Scientist: The target is a DUF2237 domain-containing protein from Pseudomonadota, or possibly one domain of it. What is the site like?

Colleague: Mostly loops, mixing aromatic and acidic side chains, faced by a helical minibinder. The structures and effects here all come from computation, and no experiment confirms them.

Scientist: The target sequence is MCYEKNALNVLETKLQPCSINPLTGFYRDGYCKTFNNDVGQHIICSEMNQAFLDFSKTRGNDLITAVPEYNFRGLTPGDRWCLCADRWIEAFNNNIAPTVVLESTNIKMLEKIDFNTLKKFGIEFQNLN

The binder starts as DKLEEVYRLVKKAVERYAKKHPEKVKRDYGPHGDYHQAKKQMIGYYSKKHNVDFDELFEMVMQ

Computed backbone of the complex, before any changes:
């Protein structure tokens, strides 16, 4: 089903691609798009670091190990990926949440966390140098 | 027809994954855990590869 050609990011502008390499998004188009009945809602574009990847693996969300069955090479630090909203929030509650690409994060993420809190993790605002 | 064929391909991929990673199947962390994530990722991969609707394939595999 074609749904989100006009999707908005958390800045209320046009949703930007999160990553083409690695190719992310459940629709395999590089965008953090949601679909009906996806309780996981993979809507937050996050930039990986090793601490988060290790944490996530211990929580049963292994983003490191390759999975040939869906052409996934595993993630390394610096890769960007559309994370499950609840997994990002879990990391946030454990003070280990990764940096977020706000322009590539679906506006629906604001149903889970307020903008002022999310903004603090935005690469767009942390990268003022 | 085409959707049903792709569904069977996804089932086989899920079975291969489960055989390779029995610990991830046994320790199911619910809808956010590795096994359920792998199924969702396979749905995305096969739906794109075979040009079938993601939401319809998802409902077949996950329901």

The first trial is A38V+F54M. Binder A38 grazes target Y70, and binder F54 rests on target F26, Y27 and F35. Is binding worse or better?

Colleague: Neither; it is predicted to be about the same, so the starting design remains the current lead. V38 packs on Y70 and M54 keeps all three aromatic partners, while binder Y17 loses target E69. Methionine seems a workable hydrophobic substitute here.

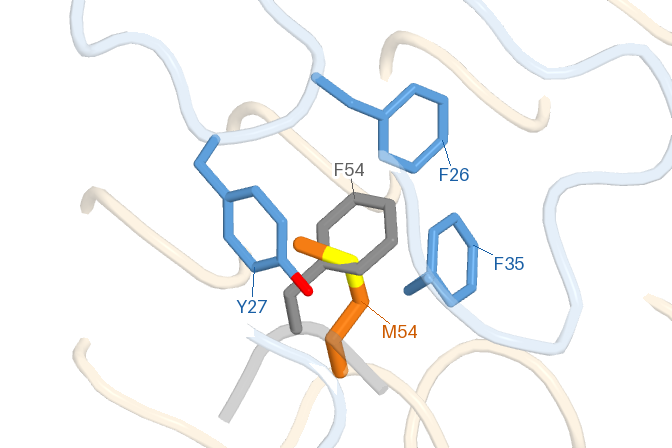
F54M beside target F26, Y27 and F35, with the old side chain gray, the new one orange and target residues blue. Dashes in these pictures mark polar contacts in a single prediction; the text counts only contacts that most of the models share.

Scientist: Binder Q41 hydrogen-bonds to target R28 and touches F26 and Y70; binder M42 lies against target E69 and Y70. Explain what Q41K+M42L does.

Colleague: It severely impairs predicted binding, leaving no reliable pose. Lysine may be repelled by R28, or branched leucine may fit poorly; the trial cannot separate them.

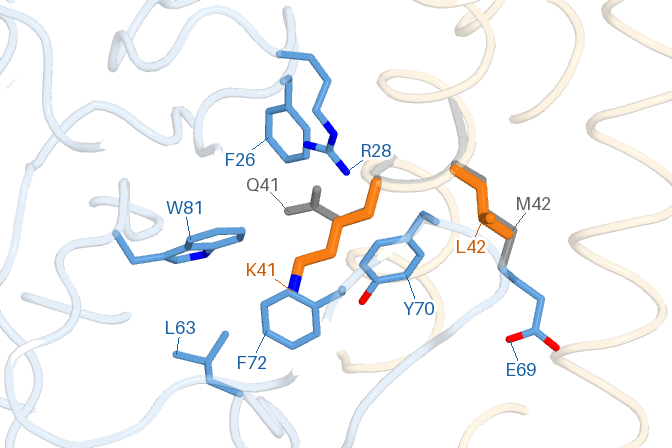
Q41K+M42L overlaid on the earlier pose, near target F26, R28, E69 and Y70.

Scientist: Binder H32 touches target C84, hydrogen-bonds to D86 and bonds through its backbone to R87. True or false: H32F+Q41F costs binding.

Colleague: True, predicted binding falls sharply, with no trustworthy placement. Phenylalanine lacks either side chain's hydrogen-bonding groups and adds bulk, though either change could be responsible.

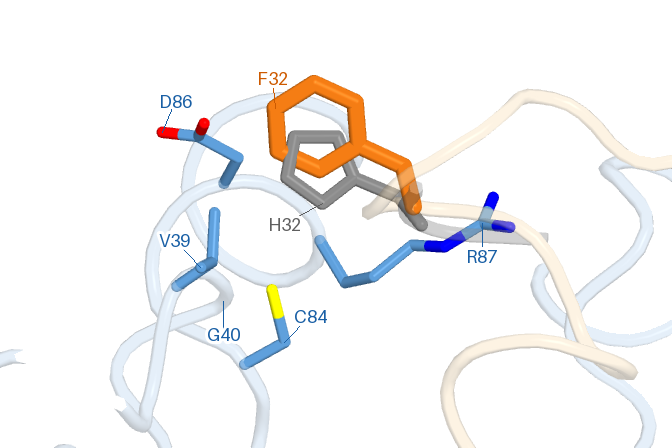
H32F near target C84, D86 and R87.

Scientist: Binder K48 lies along target R28 and hydrogen-bonds to its backbone. Does K48R weaken or strengthen binding?

Colleague: Neither, in the prediction, so it is not kept. Arginine preserves the hydrogen bond but not the packing, suggesting either long donor serves. Elsewhere, binder F58 gains target F26, and binder H32 stops packing on target D86.

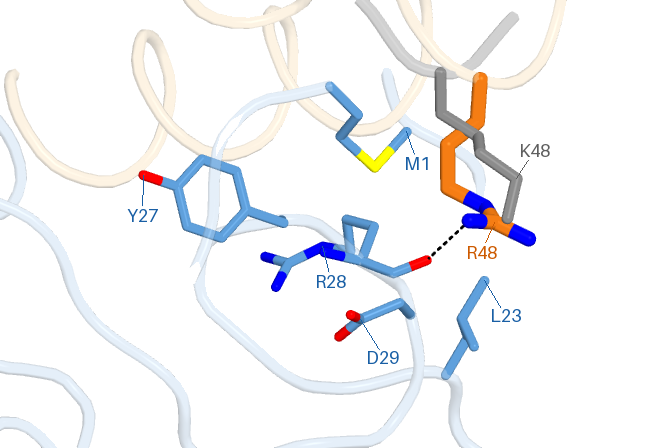
K48R near target Y27, R28 and D29.

Scientist: What does Y17I do? Binder Y17 sits against target V67 and E69.

Colleague: Modelled binding suffers badly, and the pose becomes uncertain. Isoleucine probably lacks the reach and broad face needed to cover this loop.

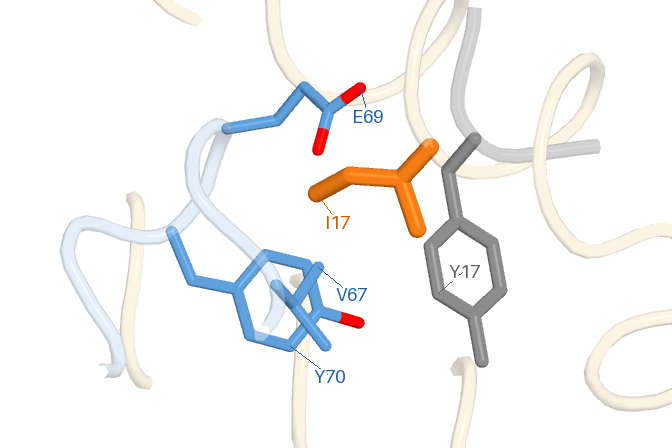
Y17I near target V67, E69 and Y70.

Scientist: Binder A38 skims target Y70, and binder D55 skims target Y27 and F35. True or false: A38V+D55N loses binding.

Colleague: True; the predicted loss is large, with no dependable pose. A38V was tolerated earlier, which casts suspicion on D55N, but such faint contacts do not explain it.

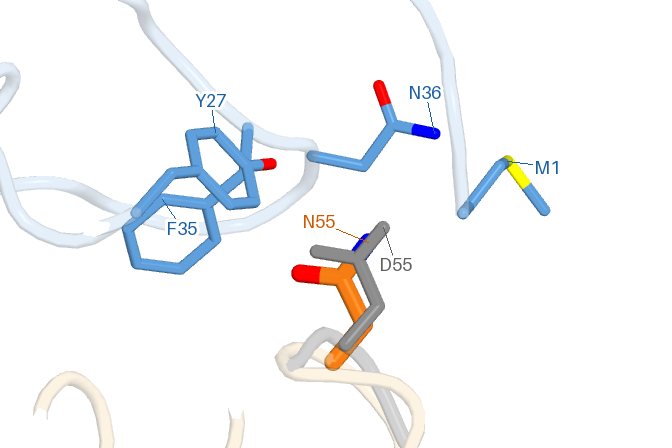
D55N overlaid on the earlier pose, near target Y27 and F35.

Scientist: Binder R16 touches target E69. Binder D34 nestles against target G60, N61 and D62, hydrogen-bonding to the backbones of G60 and D62. Worse or better with R16Y+D34E?

Colleague: Far worse, as modelled, without a credible pose. Glutamate may overshoot the backbone that aspartate reaches, while tyrosine removes a positive charge beside E69. Either could matter.

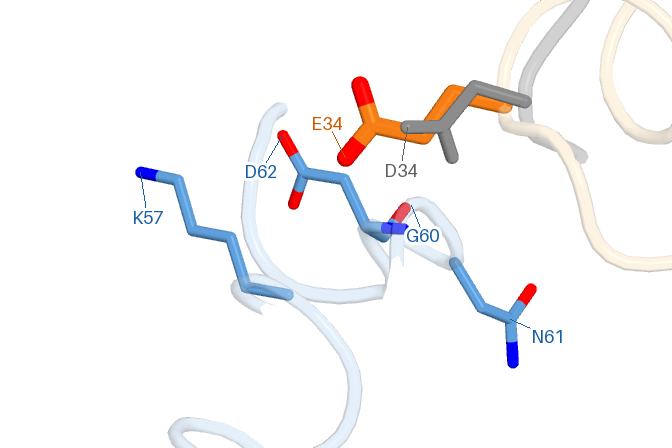
D34E overlaid on the earlier pose, near target G60, N61 and D62.

Scientist: Explain the effect of H32L+F58Y. Binder H32 meets target C84, D86 and R87, and binder F58 leans on target F35.

Colleague: It enhances predicted binding, and both changes enter the current lead. L32 keeps the C84 packing and its backbone bond to R87, while Y58 has no consistent target partner. The D86 hydrogen bond thus looks dispensable. Leucine may suit C84, but neither change alone can be credited.

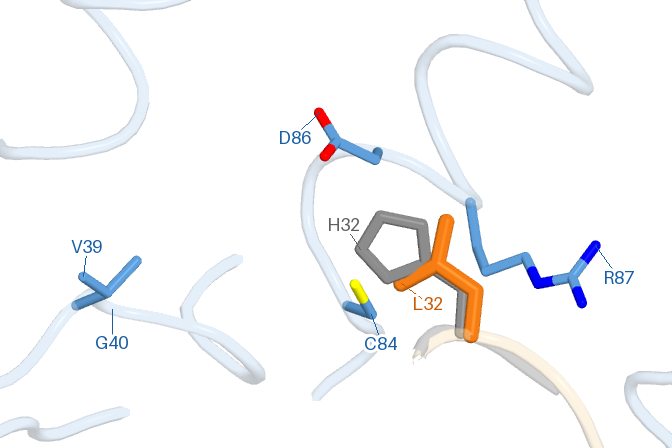
H32L near target C84, D86 and R87.

Scientist: True or false: D34T, at the binder aspartate holding target G60 through D62, sacrifices binding.

Colleague: True, heavily, by prediction, and no convincing pose remains. This change stands alone, so position 34 matters. Branched threonine probably cannot reproduce aspartate's fit against that backbone.

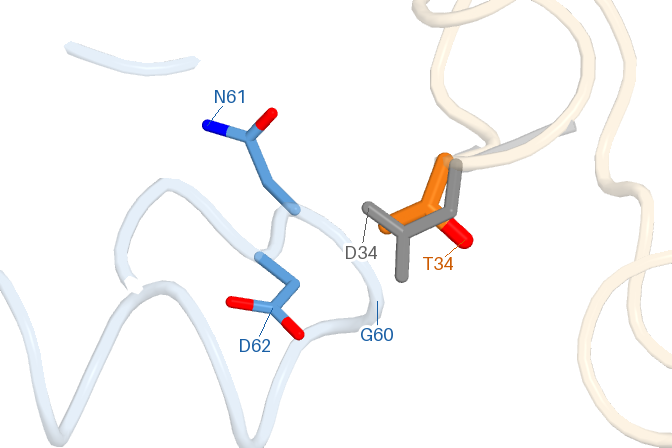
D34T overlaid on the earlier pose, near target G60, N61 and D62.

Scientist: Binder Y17 covers target V67 and E69, and binder D55 brushes target F35. Is Y17I+D55Y better or worse?

Colleague: It is computed to be much worse, with no settled placement. Y17I did as much by itself, so we learn little about D55Y.

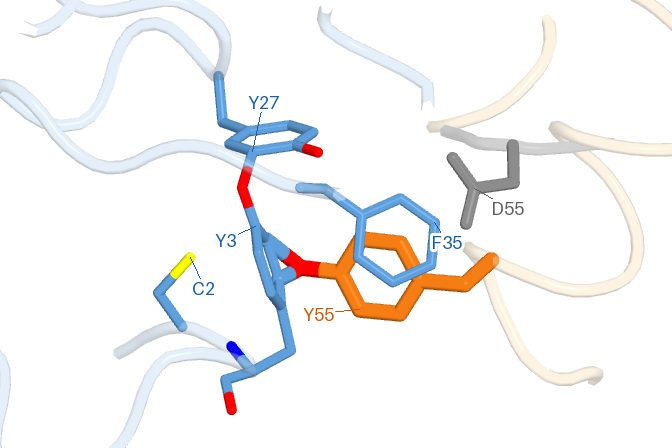
D55Y near target Y27 and F35.

Scientist: Binder G33 lightly touches target G60 and R87; binder F54 contacts target F26, Y27 and F35. What does G33A+F54M do?

Colleague: It greatly impairs expected binding, and the pose is unreliable. F54M was tolerated in the starting design, so I suspect G33A. This loop may need glycine's small size or backbone freedom.

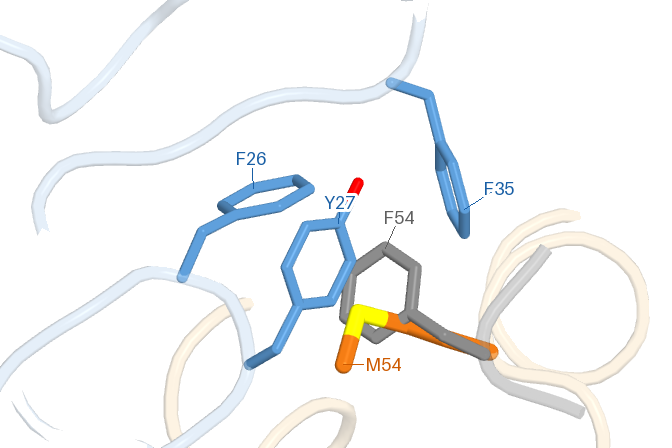
F54M overlaid on the earlier pose, near target F26, Y27 and F35.

Scientist: Binder K20 and K24 form salt bridges with target E69 and D62, respectively. True or false: K20R+K24Y gives up binding.

Colleague: False; it gains predicted binding and becomes the current lead. R20 retains the E69 bridge, while Y24 packs on D62 and hydrogen-bonds to it. A neutral donor apparently suffices there, though the credit cannot be divided.

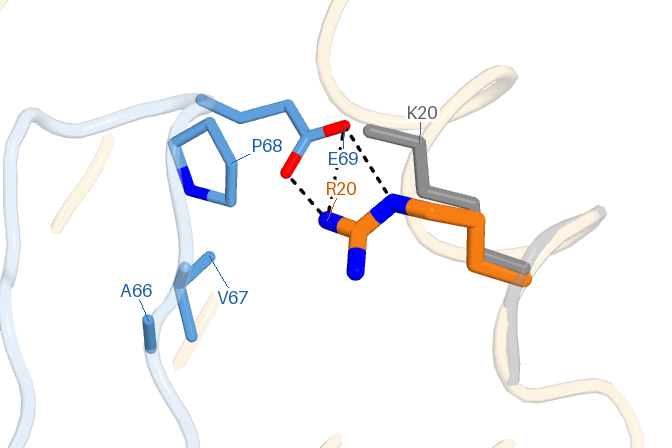
K20R near target V67, P68 and E69.

Scientist: Binder A38 only just reaches target Y70. Is binding worse or better with A38E?

Colleague: Much worse in the prediction, even though E38 packs on Y70 and hydrogen-bonds to it. Confining a charge near this acidic loop may cost more than the bond repays, a penalty valine would avoid.

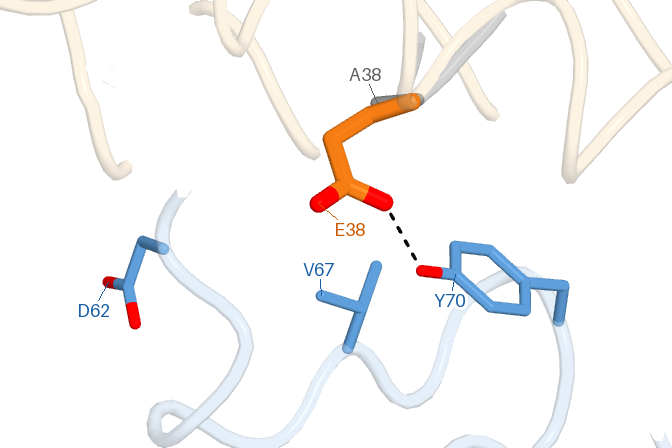
A38E near target D62, V67 and Y70.

Scientist: Binder K40 began with a salt bridge to target D38, but in the current lead it only packs on target F26. Explain what K40E does.

Colleague: It greatly enhances predicted binding and joins the current lead. E40 still lies on F26, now close to the like charge of D38. Binder Y58 shifts from target F35 to F26, while binder Q41 loses F26 and binder F54 loses F35. These contacts do not explain the gain.

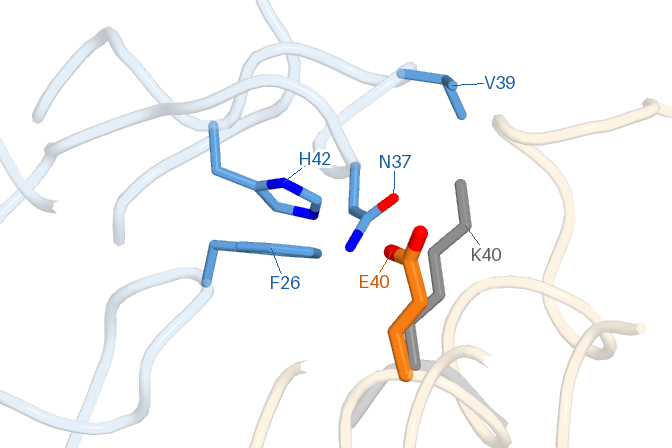
K40E near target F26, N37, V39 and H42.

Scientist: Binder D34 grips target G60 through D62, and binder G44 barely meets target R28. True or false: D34G+G44A costs binding.

Colleague: True, a large predicted loss. G34 keeps only the backbone bond to G60. A44 packs on R28, and binder Q41 adds packing there and a hydrogen bond to target Y70. Losing aspartate's side chain probably outweighs those additions, although it is not isolated.

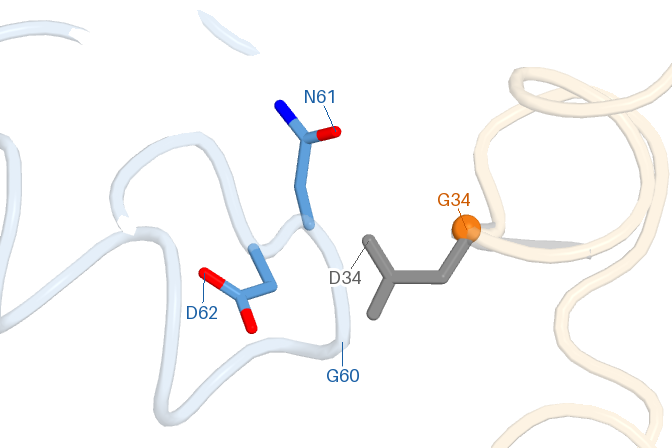
D34G near target G60, N61 and D62.

Scientist: With binder D34 on that same stretch, and binder E40 on target F26 near D38, is D34N+E40V worse or better?

Colleague: Far worse, as computed. N34 keeps both hydrogen bonds but loses packing on G60, and V40 still touches F26. With contacts so similar, the lost negative charges may matter, but I cannot say which.

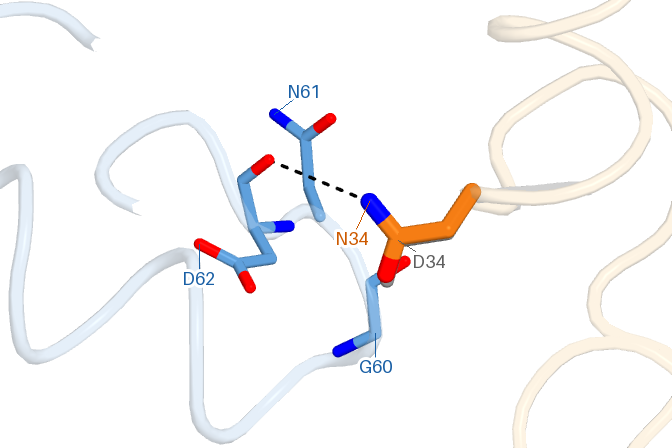
D34N near target G60, N61 and D62.

Scientist: Which design is best overall?

Colleague: The one carrying K20R+K24Y+H32L+K40E+F58Y, predicted to bind far better than the start, with a confidently modelled interface.

Its sequence is DKLEEVYRLVKKAVERYAKRHPEYVKRDYGPLGDYHQAKEQMIGYYSKKHNVDFDELYEMVMQ

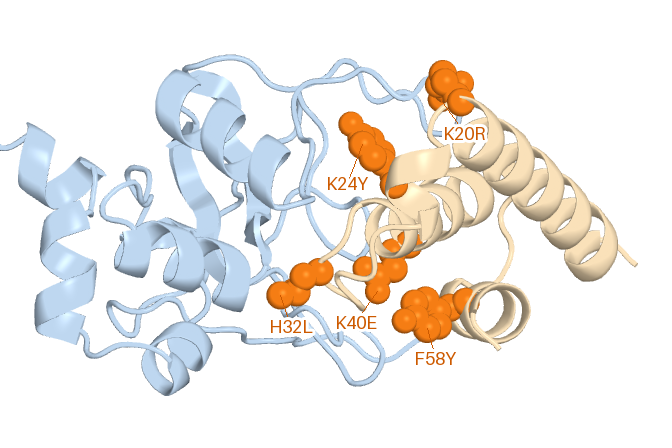
The whole final complex, with the target pale blue, the binder pale orange and side chains that differ from the start as orange spheres.

Scientist: So what does this target want from a binder?

Colleague: The predictions favor aspartate at binder position 34 against target G60 through D62, tyrosine at 17 on target V67, and glutamate at 40 beside target F26. They also favor two pairs whose members were not tried separately: R20 and Y24, facing target E69 and D62, and L32 and Y58, finally resting on target C84 and on F26 and N37.

Binder Q41, M42 and Y45 surround target Y70, and hydrophobic F54 covers target F26 and Y27. Position 48 accepts lysine or arginine. The predictions argue against replacing binder D34, shortening Y17 to isoleucine or putting glutamate at 38, and less directly against altering G33, Q41 or D55. An extra hydrogen bond alone does not ensure better predicted binding.